# Fitting a helical minibinder to the strands of a DDE-type integrase

A β-sheet surface poses an awkward chemical problem for a helical binder: it mixes greasy and aromatic side chains with charged groups and backbone edges, all of which must give up water when covered. The target here was a DDE-type integrase/transposase/recombinase from Bacillota, possibly a single domain of it, and the partner was a 74-residue minibinder. All structures and binding effects were computed, so experiments might tell a different story.

Target sequence: MNEKWVTDVTEFKYNTTVNNIKKLYLSAILDLCDRRSVAYIISDHNNNQLVFDTFDAALKSNPDAHPIFHSDLGFQYTSALFHQKLVDAGMTQSMSRVPHCVDNRPME

Starting binder: SVEEQFLRLLRVINADGRADARTVKELLRILIEYVEGDYSERDARRGRRLLRRAGSSPEVLRAYERFLREAEAQ

Co-folded model of the target and the binder:
């Protein structure tokens, strides 16, 4: 519990009319040990703030957690601001080059 | 519209926070089919079960039923 967290952003596309494809994003943080959903946010914008807000929600509900925090190399996760948020929370940042959709995949 | 009720439902689910991310992903796939016109009563019952098992608030369940009524009417 709270030893390793994994995060990603899932994109959903939907079509309300011809040539009008719209997008939604689900930013989620999962605990790999118990597969618990730590936090998530749904947004129509895939930006740094989405990831920052998801992380802040995870901290708010788990103030004593100091996991290894794992992500892909998405631009949100490689930002200096996000790294500093992790350091300030006493967490260790881990990143992999292979983009993973954790949906329906076995645990690494 | 169906899309307006879809987006409202998502805001209510997000504010409620009781459904976990895996449940929300599964639910989103169902809801998107309805927004795209592929309504089915079986999927409506499945979405309801997902929200109830998650312990979703009465506000979420009411927003879900409003969405279903709009989707069925299109």
């Amino acid at each position: 519990m709270n030893e390793k967290w994994v995060t990603d952003v899932t994109e959903f596309k939907y079509n309300t009319t011809v040539n009008n494809i719209k997008k939604l994003y689900l930013s989620a943080i999962l605990d790999l040990c118990d597969r618990r959903s730590v936090a998530y946010i749904i947004s129509d914008h895939n930006n740094n703030q989405l990831v920052f807000d998801t992380f802040d929600a995870a901290l708010k509900s788990n103030p004593d957690a100091h996991p290894i925090f794992h992500s892909d190399l998405g631009f949100q996760y490689t930002s200096a601001l996000f790294h500093q948020k992790l350091v300030d929370a006493g967490m260790t940042q881990s990143m992999s080059r292979v983009p993973h959709c954790v949906d329906n995949r076995p645990m690494e | 519209s169906v899309e307006e009720q879809f987006l409202r439902l998502l805001r209510v689910i997000n504010a409620d926070g009781r459904a976990d991310a895996r449940t929300v992903k599964e639910l989103l796939r169902i809801l998107i089919e309805y927004v795209e016109g592929d309504y089915s009563e079986r999927d409506a019952r499945r979405g309801r079960r997902l929200l109830r098992r998650a312990g979703s608030s009465p506000e979420v369940l009411r927003a879900y039923e409003r969405f279903l009524r709009e989707a069925e009417a299109q």

In the starting model, the binder's first helix laid Phe6 and Leu10 against target Tyr14, Leu24 and Ile42, while its Glu3 paired with target Lys22. The second helix ran across target Tyr40, Phe12 and Tyr14. Each candidate was made by changing the binder in the best design so far, initially this one.

## Val24→Ala/Leu28→Phe/Arg29→Phe

With Val24→Ala/Leu28→Phe/Arg29→Phe, the predicted complex seemed far more loosely bound. All three sat in the second helix. Val24 had rested on target Tyr40 and Ile42, Leu28 and Arg29 on target Phe12, and Arg29 had formed a salt bridge with target Asp103. No reliable binding arrangement emerged. Shrinking one side chain while adding two rigid rings may have spoiled the fit, but the effects could not be separated.

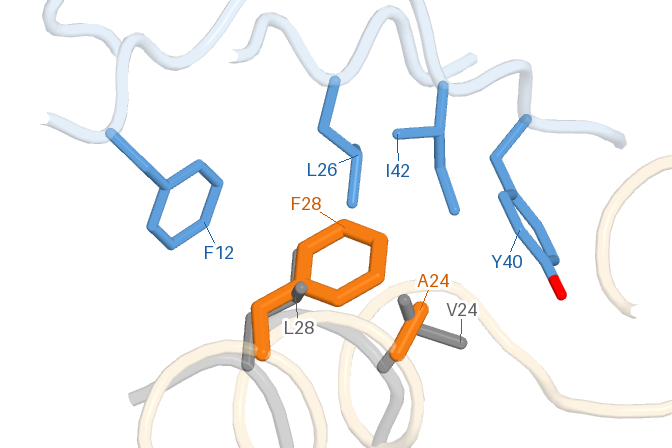
Leu28→Phe and Val24→Ala near target Phe12, Leu26, Tyr40 and Ile42, with old side chains in gray, new ones in orange and target residues in blue. Only one of the repeated predictions is pictured each time, with dashes for its possible hydrogen bonds; only those that persist from model to model count as bonds in the text.

## Glu3→Gln/Phe6→Glu/Asp20→Asn

With Glu3→Gln/Phe6→Glu/Asp20→Asn, the binder was predicted to hold the target much less firmly, and its placement became uncertain. Glutamine could not reproduce Glu3's salt bridge to target Lys22, and glutamate put a charge where Phe6 had covered target Tyr14 and Leu24. Either could plausibly have been costly. Asp20, in the binder's loop, had only grazed the target.

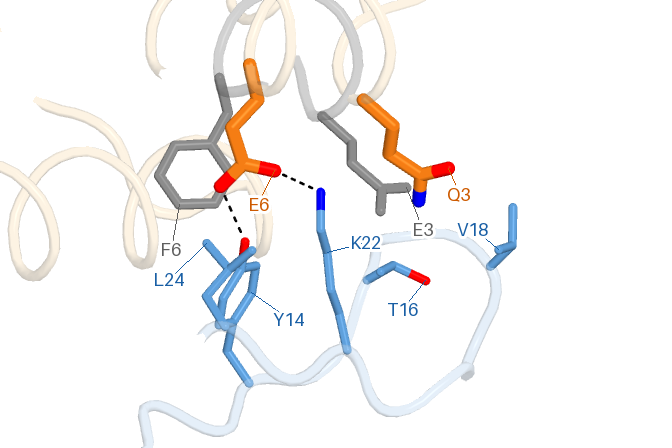
Glu3→Gln and Phe6→Glu beside target Tyr14, Lys22 and Leu24.

## Lys25→Ile

Upon Lys25→Ile, the complex was predicted to form more readily. In the second helix, the lysine had hydrogen-bonded to target Thr10 and leaned on target Phe12, Leu26 and Asp103. Isoleucine kept only Phe12. Meanwhile binder Val24 gained target Leu26, and binder Arg29 eased off Phe12. I inferred that a compact hydrocarbon suited this greasy patch better than a flexible, charged chain, even at the price of a hydrogen bond. This became the best design so far.

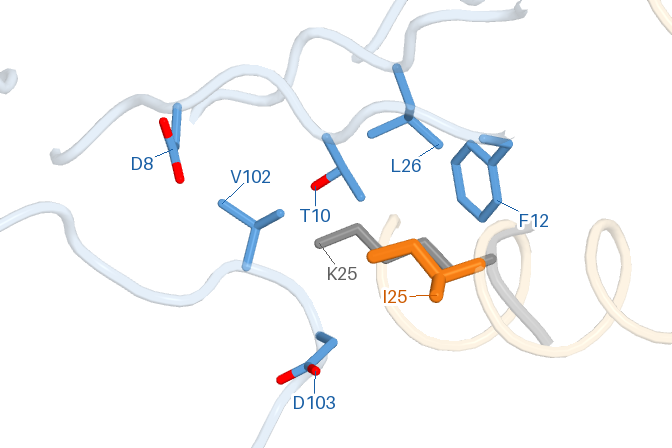
Lys25→Ile among target Thr10, Phe12, Leu26 and Asp103.

## Asp20→Arg/Leu28→Ile/Glu36→Leu

Asp20→Arg/Leu28→Ile/Glu36→Leu appeared highly detrimental to predicted binding, and left no dependable model of the complex. Glu36, late in the second helix, had lain against target Tyr14 and Asn15 and hydrogen-bonded to the Asn15 backbone, which a leucine side chain cannot do. The candidate also reversed a loop charge and altered the branching of binder residue 28 against target Phe12, so the cause remained open.

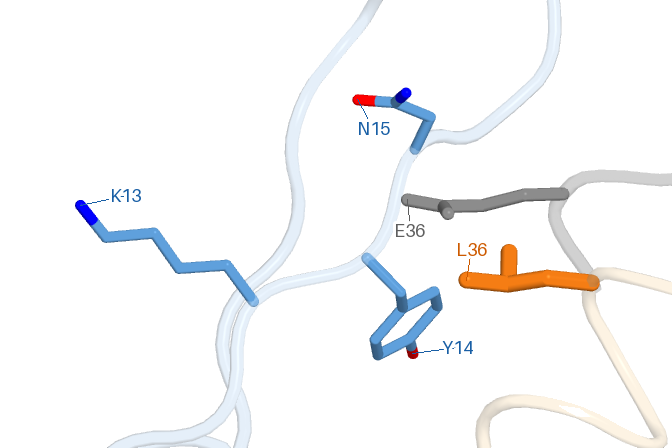
Glu36→Leu next to target Lys13, Tyr14 and Asn15.

## Arg22→Ser

Arg22→Ser, placed in the best design so far, shifted computed binding very unfavorably. The arginine, early in the second helix, had merely brushed target Val102, and serine made no lasting contact. The first helix rearranged its contacts, however: binder Asn14 traded target Ile42 for Tyr40, binder Leu7 picked up Ile42, and binder Leu10 lost target Leu24. The local contacts did not explain so large an effect.

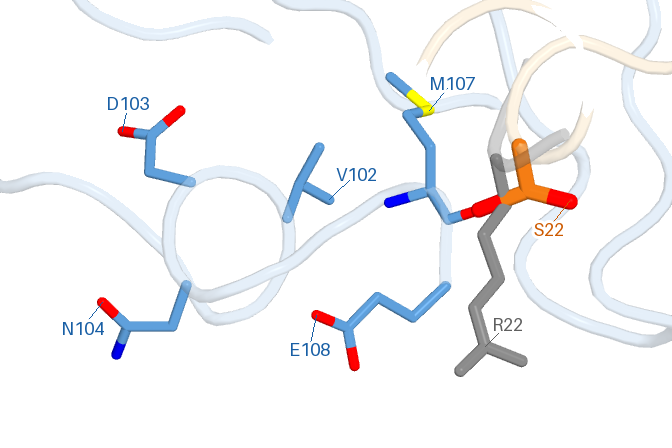
Arg22→Ser near target Val102, Asp103 and Asn104.

## Asp43→Gly

With Asp43→Gly, the modelled complex seemed about as tightly bound as before. The position lay in the binder's third helix, and neither residue engaged the target steadily. Glycine tends to destabilize helices, but no such cost showed in this comparison. The change was not kept.

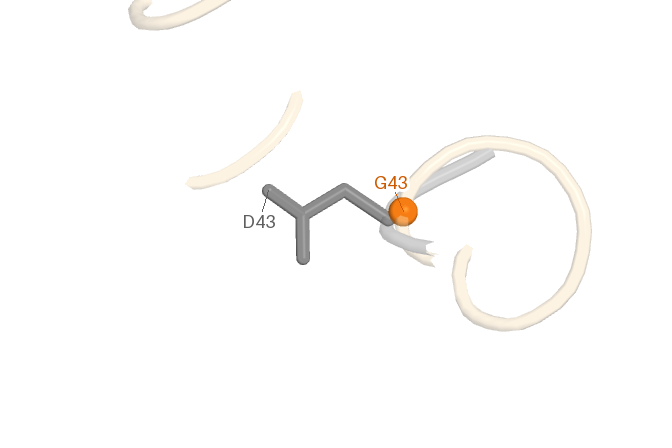
Asp43→Gly, with no target residue close enough to be drawn.

## Leu7→Ile/Ala21→Arg/Glu36→Asp

With Leu7→Ile/Ala21→Arg/Glu36→Asp, the binder was expected to hold the target far less firmly. It docked in a different orientation. Binder residue 21, whose backbone had bonded to target Ser37, now lay on target Tyr14 and formed a salt bridge with target Asp44. Binder Asp36 left Tyr14 and Asn15 for target Arg36 and Ser37, while binder Ile7 met target Asn104, Arg105 and Glu108. Perhaps the long arginine or shortened acid did not fit the original arrangement; the new polar contacts evidently did not compensate.

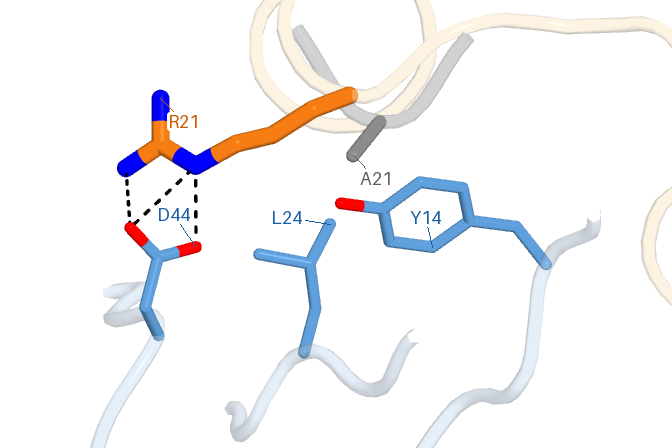
Ala21→Arg with target Tyr14, Leu24 and Asp44, the old binder laid onto the new pose.

## Val35→Ile

Upon Val35→Ile, the complex was predicted to form less readily. Valine, near the end of the second helix, had sat against target Tyr14. Isoleucine retained that contact and also reached target Thr16. The contacts offered no clear reason for the loss, although the extra carbon may have crowded an already snug spot. Valine stayed.

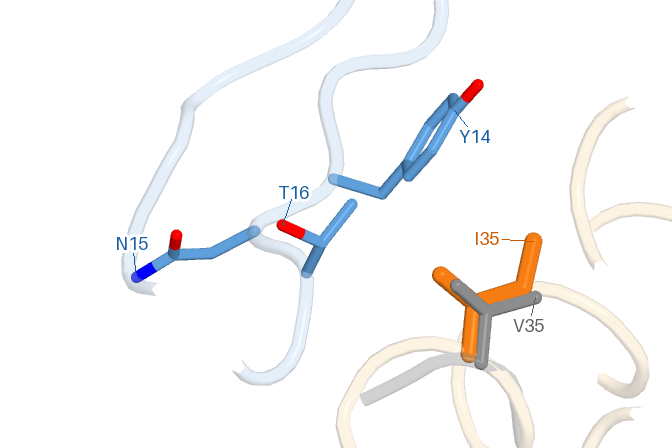
Val35→Ile against target Tyr14, Asn15 and Thr16.

## Glu3→Phe/Leu7→Gln/Gly17→Asn

Glu3→Phe/Leu7→Gln/Gly17→Asn appeared detrimental to modelled binding. Binder Phe3 gave up the glutamate's bonds to target Tyr14 and Lys22 and settled on target Tyr14 and Leu24, the surface binder Phe6 had occupied. The binder slid, carrying Phe6 to target Ile42 and Leu10 to target Tyr40. Binder Gln7, replacing a marginal leucine, hydrogen-bonded to the backbone of Tyr40 and Ile42, while the loop's Asn17 stayed peripheral. The original register seemed preferable, though no single change could be blamed.

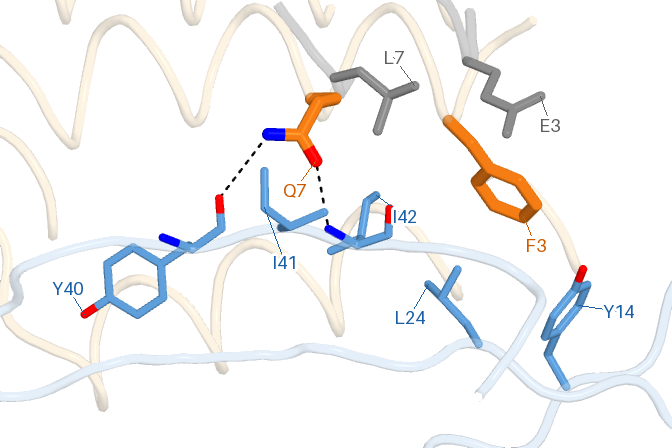
Glu3→Phe and Leu7→Gln with target Tyr14, Leu24, Tyr40, Ile41 and Ile42, the old binder laid onto the new pose.

## Arg29→Tyr

Arg29→Tyr left predicted binding about where it was. In the best design so far, this second-helix arginine only skimmed target Phe12, whereas tyrosine lay properly against it. Aromatic rings often pair well, but this pairing brought no clear gain, perhaps because the binder already covered Phe12 with Ile25, Leu28 and Ile32. Arginine was retained.

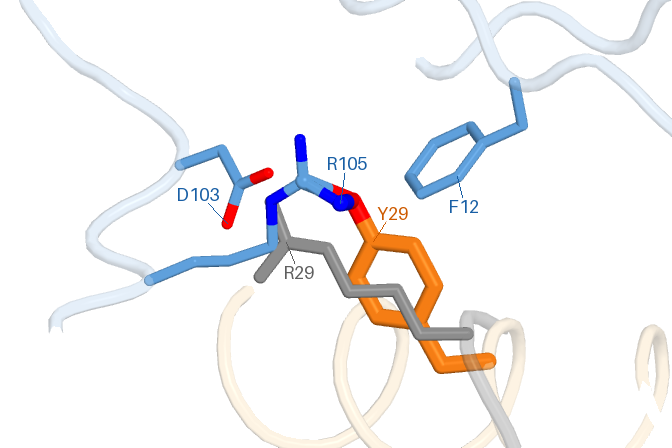
Arg29→Tyr near target Phe12, Asp103 and Arg105.

## Leu10→Thr/Leu28→Ala/Gln74→Thr

With Leu10→Thr/Leu28→Ala/Gln74→Thr, the computed complex seemed much more loosely bound. Binder Thr10 still touched target Ile42 but no longer target Leu24. Binder Ala28 still met target Phe12, though with only a methyl group, and the binder's terminal residue lost a faint contact with target Thr17. Binder Glu3 gained contact with target Tyr14. Trimming two leucines together probably left the hydrophobic center underfilled.

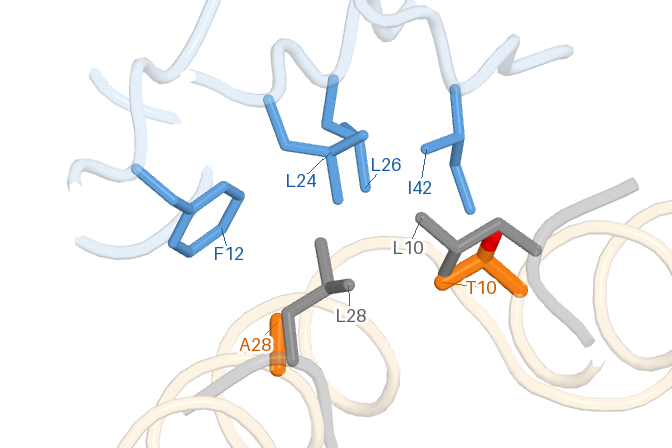
Leu10→Thr and Leu28→Ala facing target Phe12, Leu24, Leu26 and Ile42.

## Glu3→Asp/Val24→Trp/Glu36→Val

With Glu3→Asp/Val24→Trp/Glu36→Val, the binder was predicted to hold the target far less firmly, and no trustworthy docking was found. Aspartate shortened the reach toward target Tyr14 and Lys22, and valine removed the carboxylate near the target's Asn15 backbone. Tryptophan demanded much more room where binder Val24 had nestled among target Leu26, Tyr40 and Ile42. Any of these might have contributed.

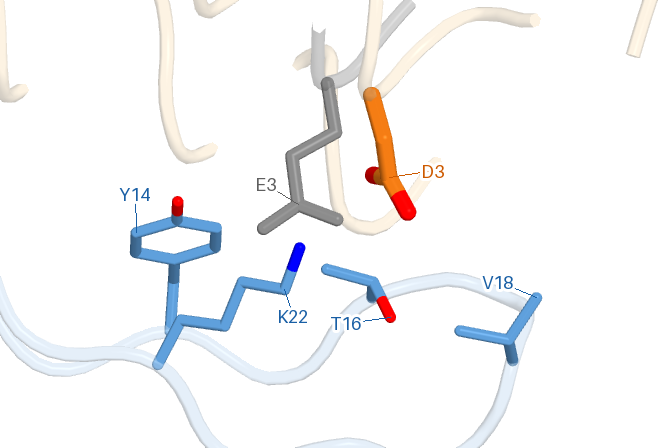
Glu3→Asp beside target Tyr14, Thr16 and Lys22.

## Arg22→Trp

Upon Arg22→Trp, the complex was expected to form about as readily as before. Where arginine had grazed target Val102, the indole lay against target Leu30 and Arg35. Elsewhere, binder Glu3 lost its close packing against target Lys22. Taken with the serine result, this suggested that binder position 22 needed bulk or helix support more than positive charge. The change was not adopted.

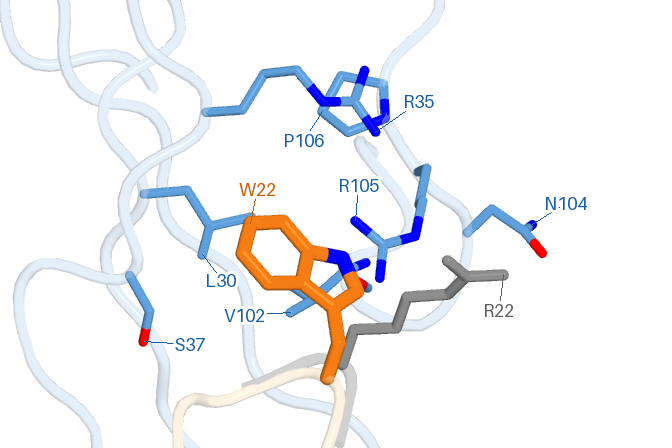
Arg22→Trp near target Leu30, Arg35 and Val102.

## Leu28→Lys

Leu28→Lys appeared severely detrimental to predicted binding, and the binder could no longer be placed with confidence. Unlike the earlier changes at this position, it came alone. Leucine had pressed against target Phe12 from the middle of the second helix, and a lysine there would probably have had to bury its charge among hydrophobic side chains.

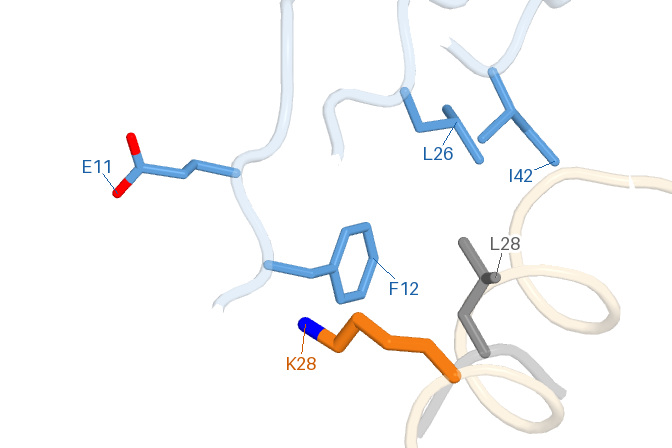
Leu28→Lys near target Phe12, Leu26 and Ile42, the variant laid onto the earlier design's pose.

## Leu28→Met

Leu28→Met, introduced into the best design so far, left modelled binding essentially unchanged. Methionine preserved the contact with target Phe12, and binder Ala21 came to rest on target Tyr40. Being unbranched like lysine but uncharged, methionine supported the inference that charge had been lysine's problem. Leucine remained.

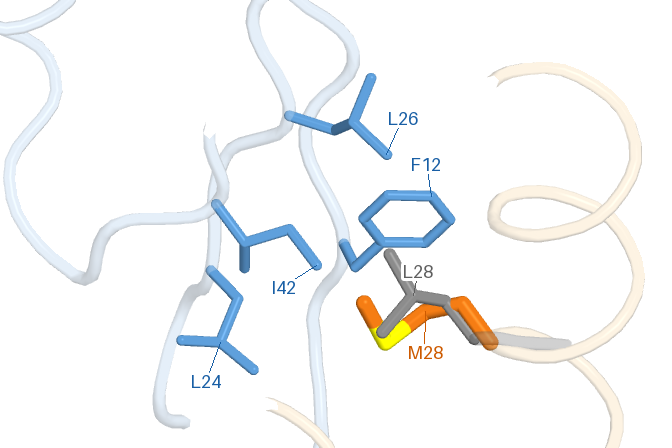
Leu28→Met facing target Phe12, Leu24, Leu26 and Ile42.

## Asn14→Glu/Asp20→Ser/Ala21→Val

With Asn14→Glu/Asp20→Ser/Ala21→Val, the predicted complex seemed more tightly bound. At the start of the second helix, Val21 kept alanine's backbone hydrogen bond to target Ser37 and added packing against target Ala28, Leu30, Ser37 and Tyr40. Binder Glu14 preserved asparagine's bond to the target's Ile42 backbone but not its packing there, and binder Ser20 remained marginal.

Elsewhere, binder Glu3 gained target Tyr14, binder Ile25 gained target Leu26, binder Leu7 took over target Leu24 from Leu10, and binder Val24 lost target Ile42. Valine filling a hydrophobic recess was an appealing explanation, but it was never tested alone. All three changes were carried forward.

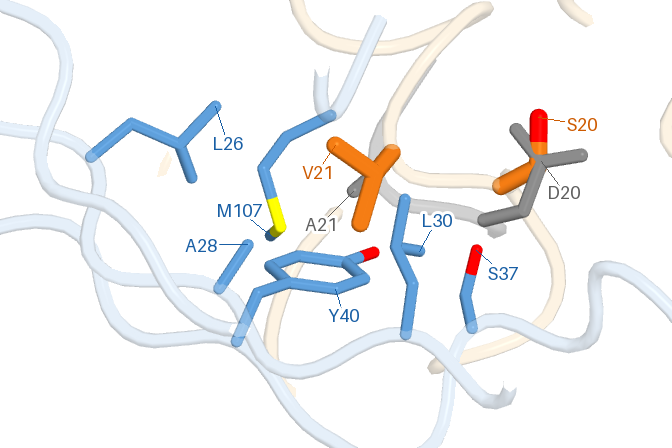
Ala21→Val and Asp20→Ser near target Ala28, Leu30, Ser37 and Tyr40.

## Leu10→Ile

With Leu10→Ile, the binder was predicted to hold the target about as firmly. Both isomers reached from the first helix to target Ile42, although binder Val24 lost touch with target Leu26. The position apparently tolerated either branching pattern, and leucine was kept.

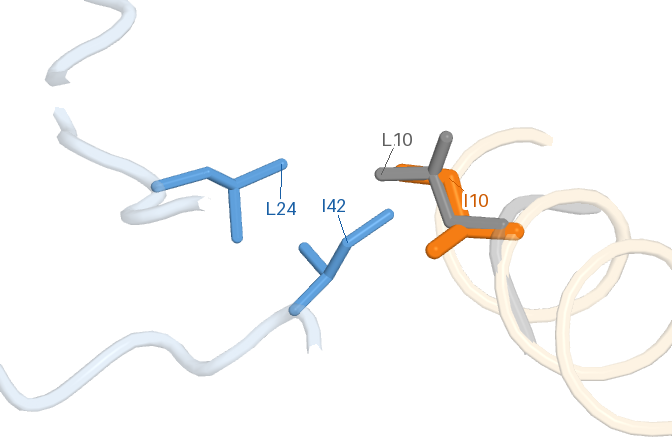
Leu10→Ile beside target Leu24 and Ile42.

## The resulting design

The best design overall combined Asn14→Glu/Asp20→Ser/Ala21→Val/Lys25→Ile. It was predicted to bind far better than the starting binder, with a confidently modelled interface.

Final binder: SVEEQFLRLLRVIEADGRASVRTVIELLRILIEYVEGDYSERDARRGRRLLRRAGSSPEVLRAYERFLREAEAQ

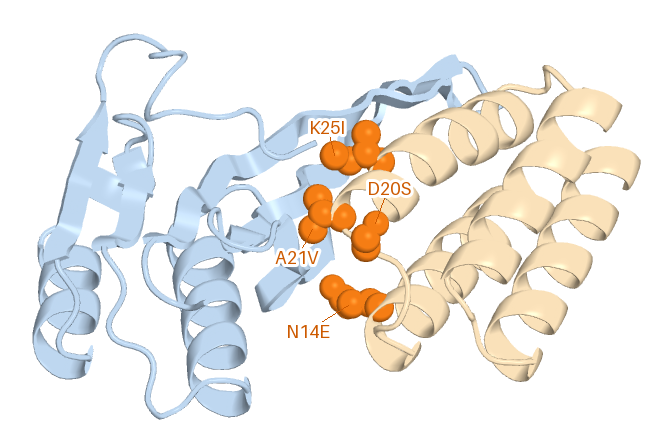
The whole final complex, with the target in pale blue, the binder in pale orange and side chains that differ from the start as orange spheres.

## What this target wants

The predictions favored a continuous strip of medium-sized hydrophobic side chains across the sheet. On the binder's second helix, that meant Val21 against target Ala28, Leu30 and Tyr40, Val24 on target Leu26 and Tyr40, and Ile25, Leu28 or Met28, and Ile32 around target Phe12, with Val35 on target Tyr14. On the first helix, Phe6 and Leu7 covered target Leu24, and leucine or isoleucine at position 10 covered target Ile42.

Polar contacts bordered this strip. Binder Glu3 met target Tyr14 and Lys22, Glu14 and Glu36 reached the target backbone at Ile42 and Asn15, and the binder's own backbone at positions 19 and 21 bonded to target Tyr40 and Ser37. Every candidate that replaced Glu3 or Glu36 fared worse, though always alongside other changes.

The clearest things to avoid, in these models, were lysine at binder position 28 or 25, serine at 22 and isoleucine at 35. New aromatic contacts from positions 22 and 29 brought no clear benefit. The predictions favored side chains sized to the hydrophobic center, with charges kept at its rim.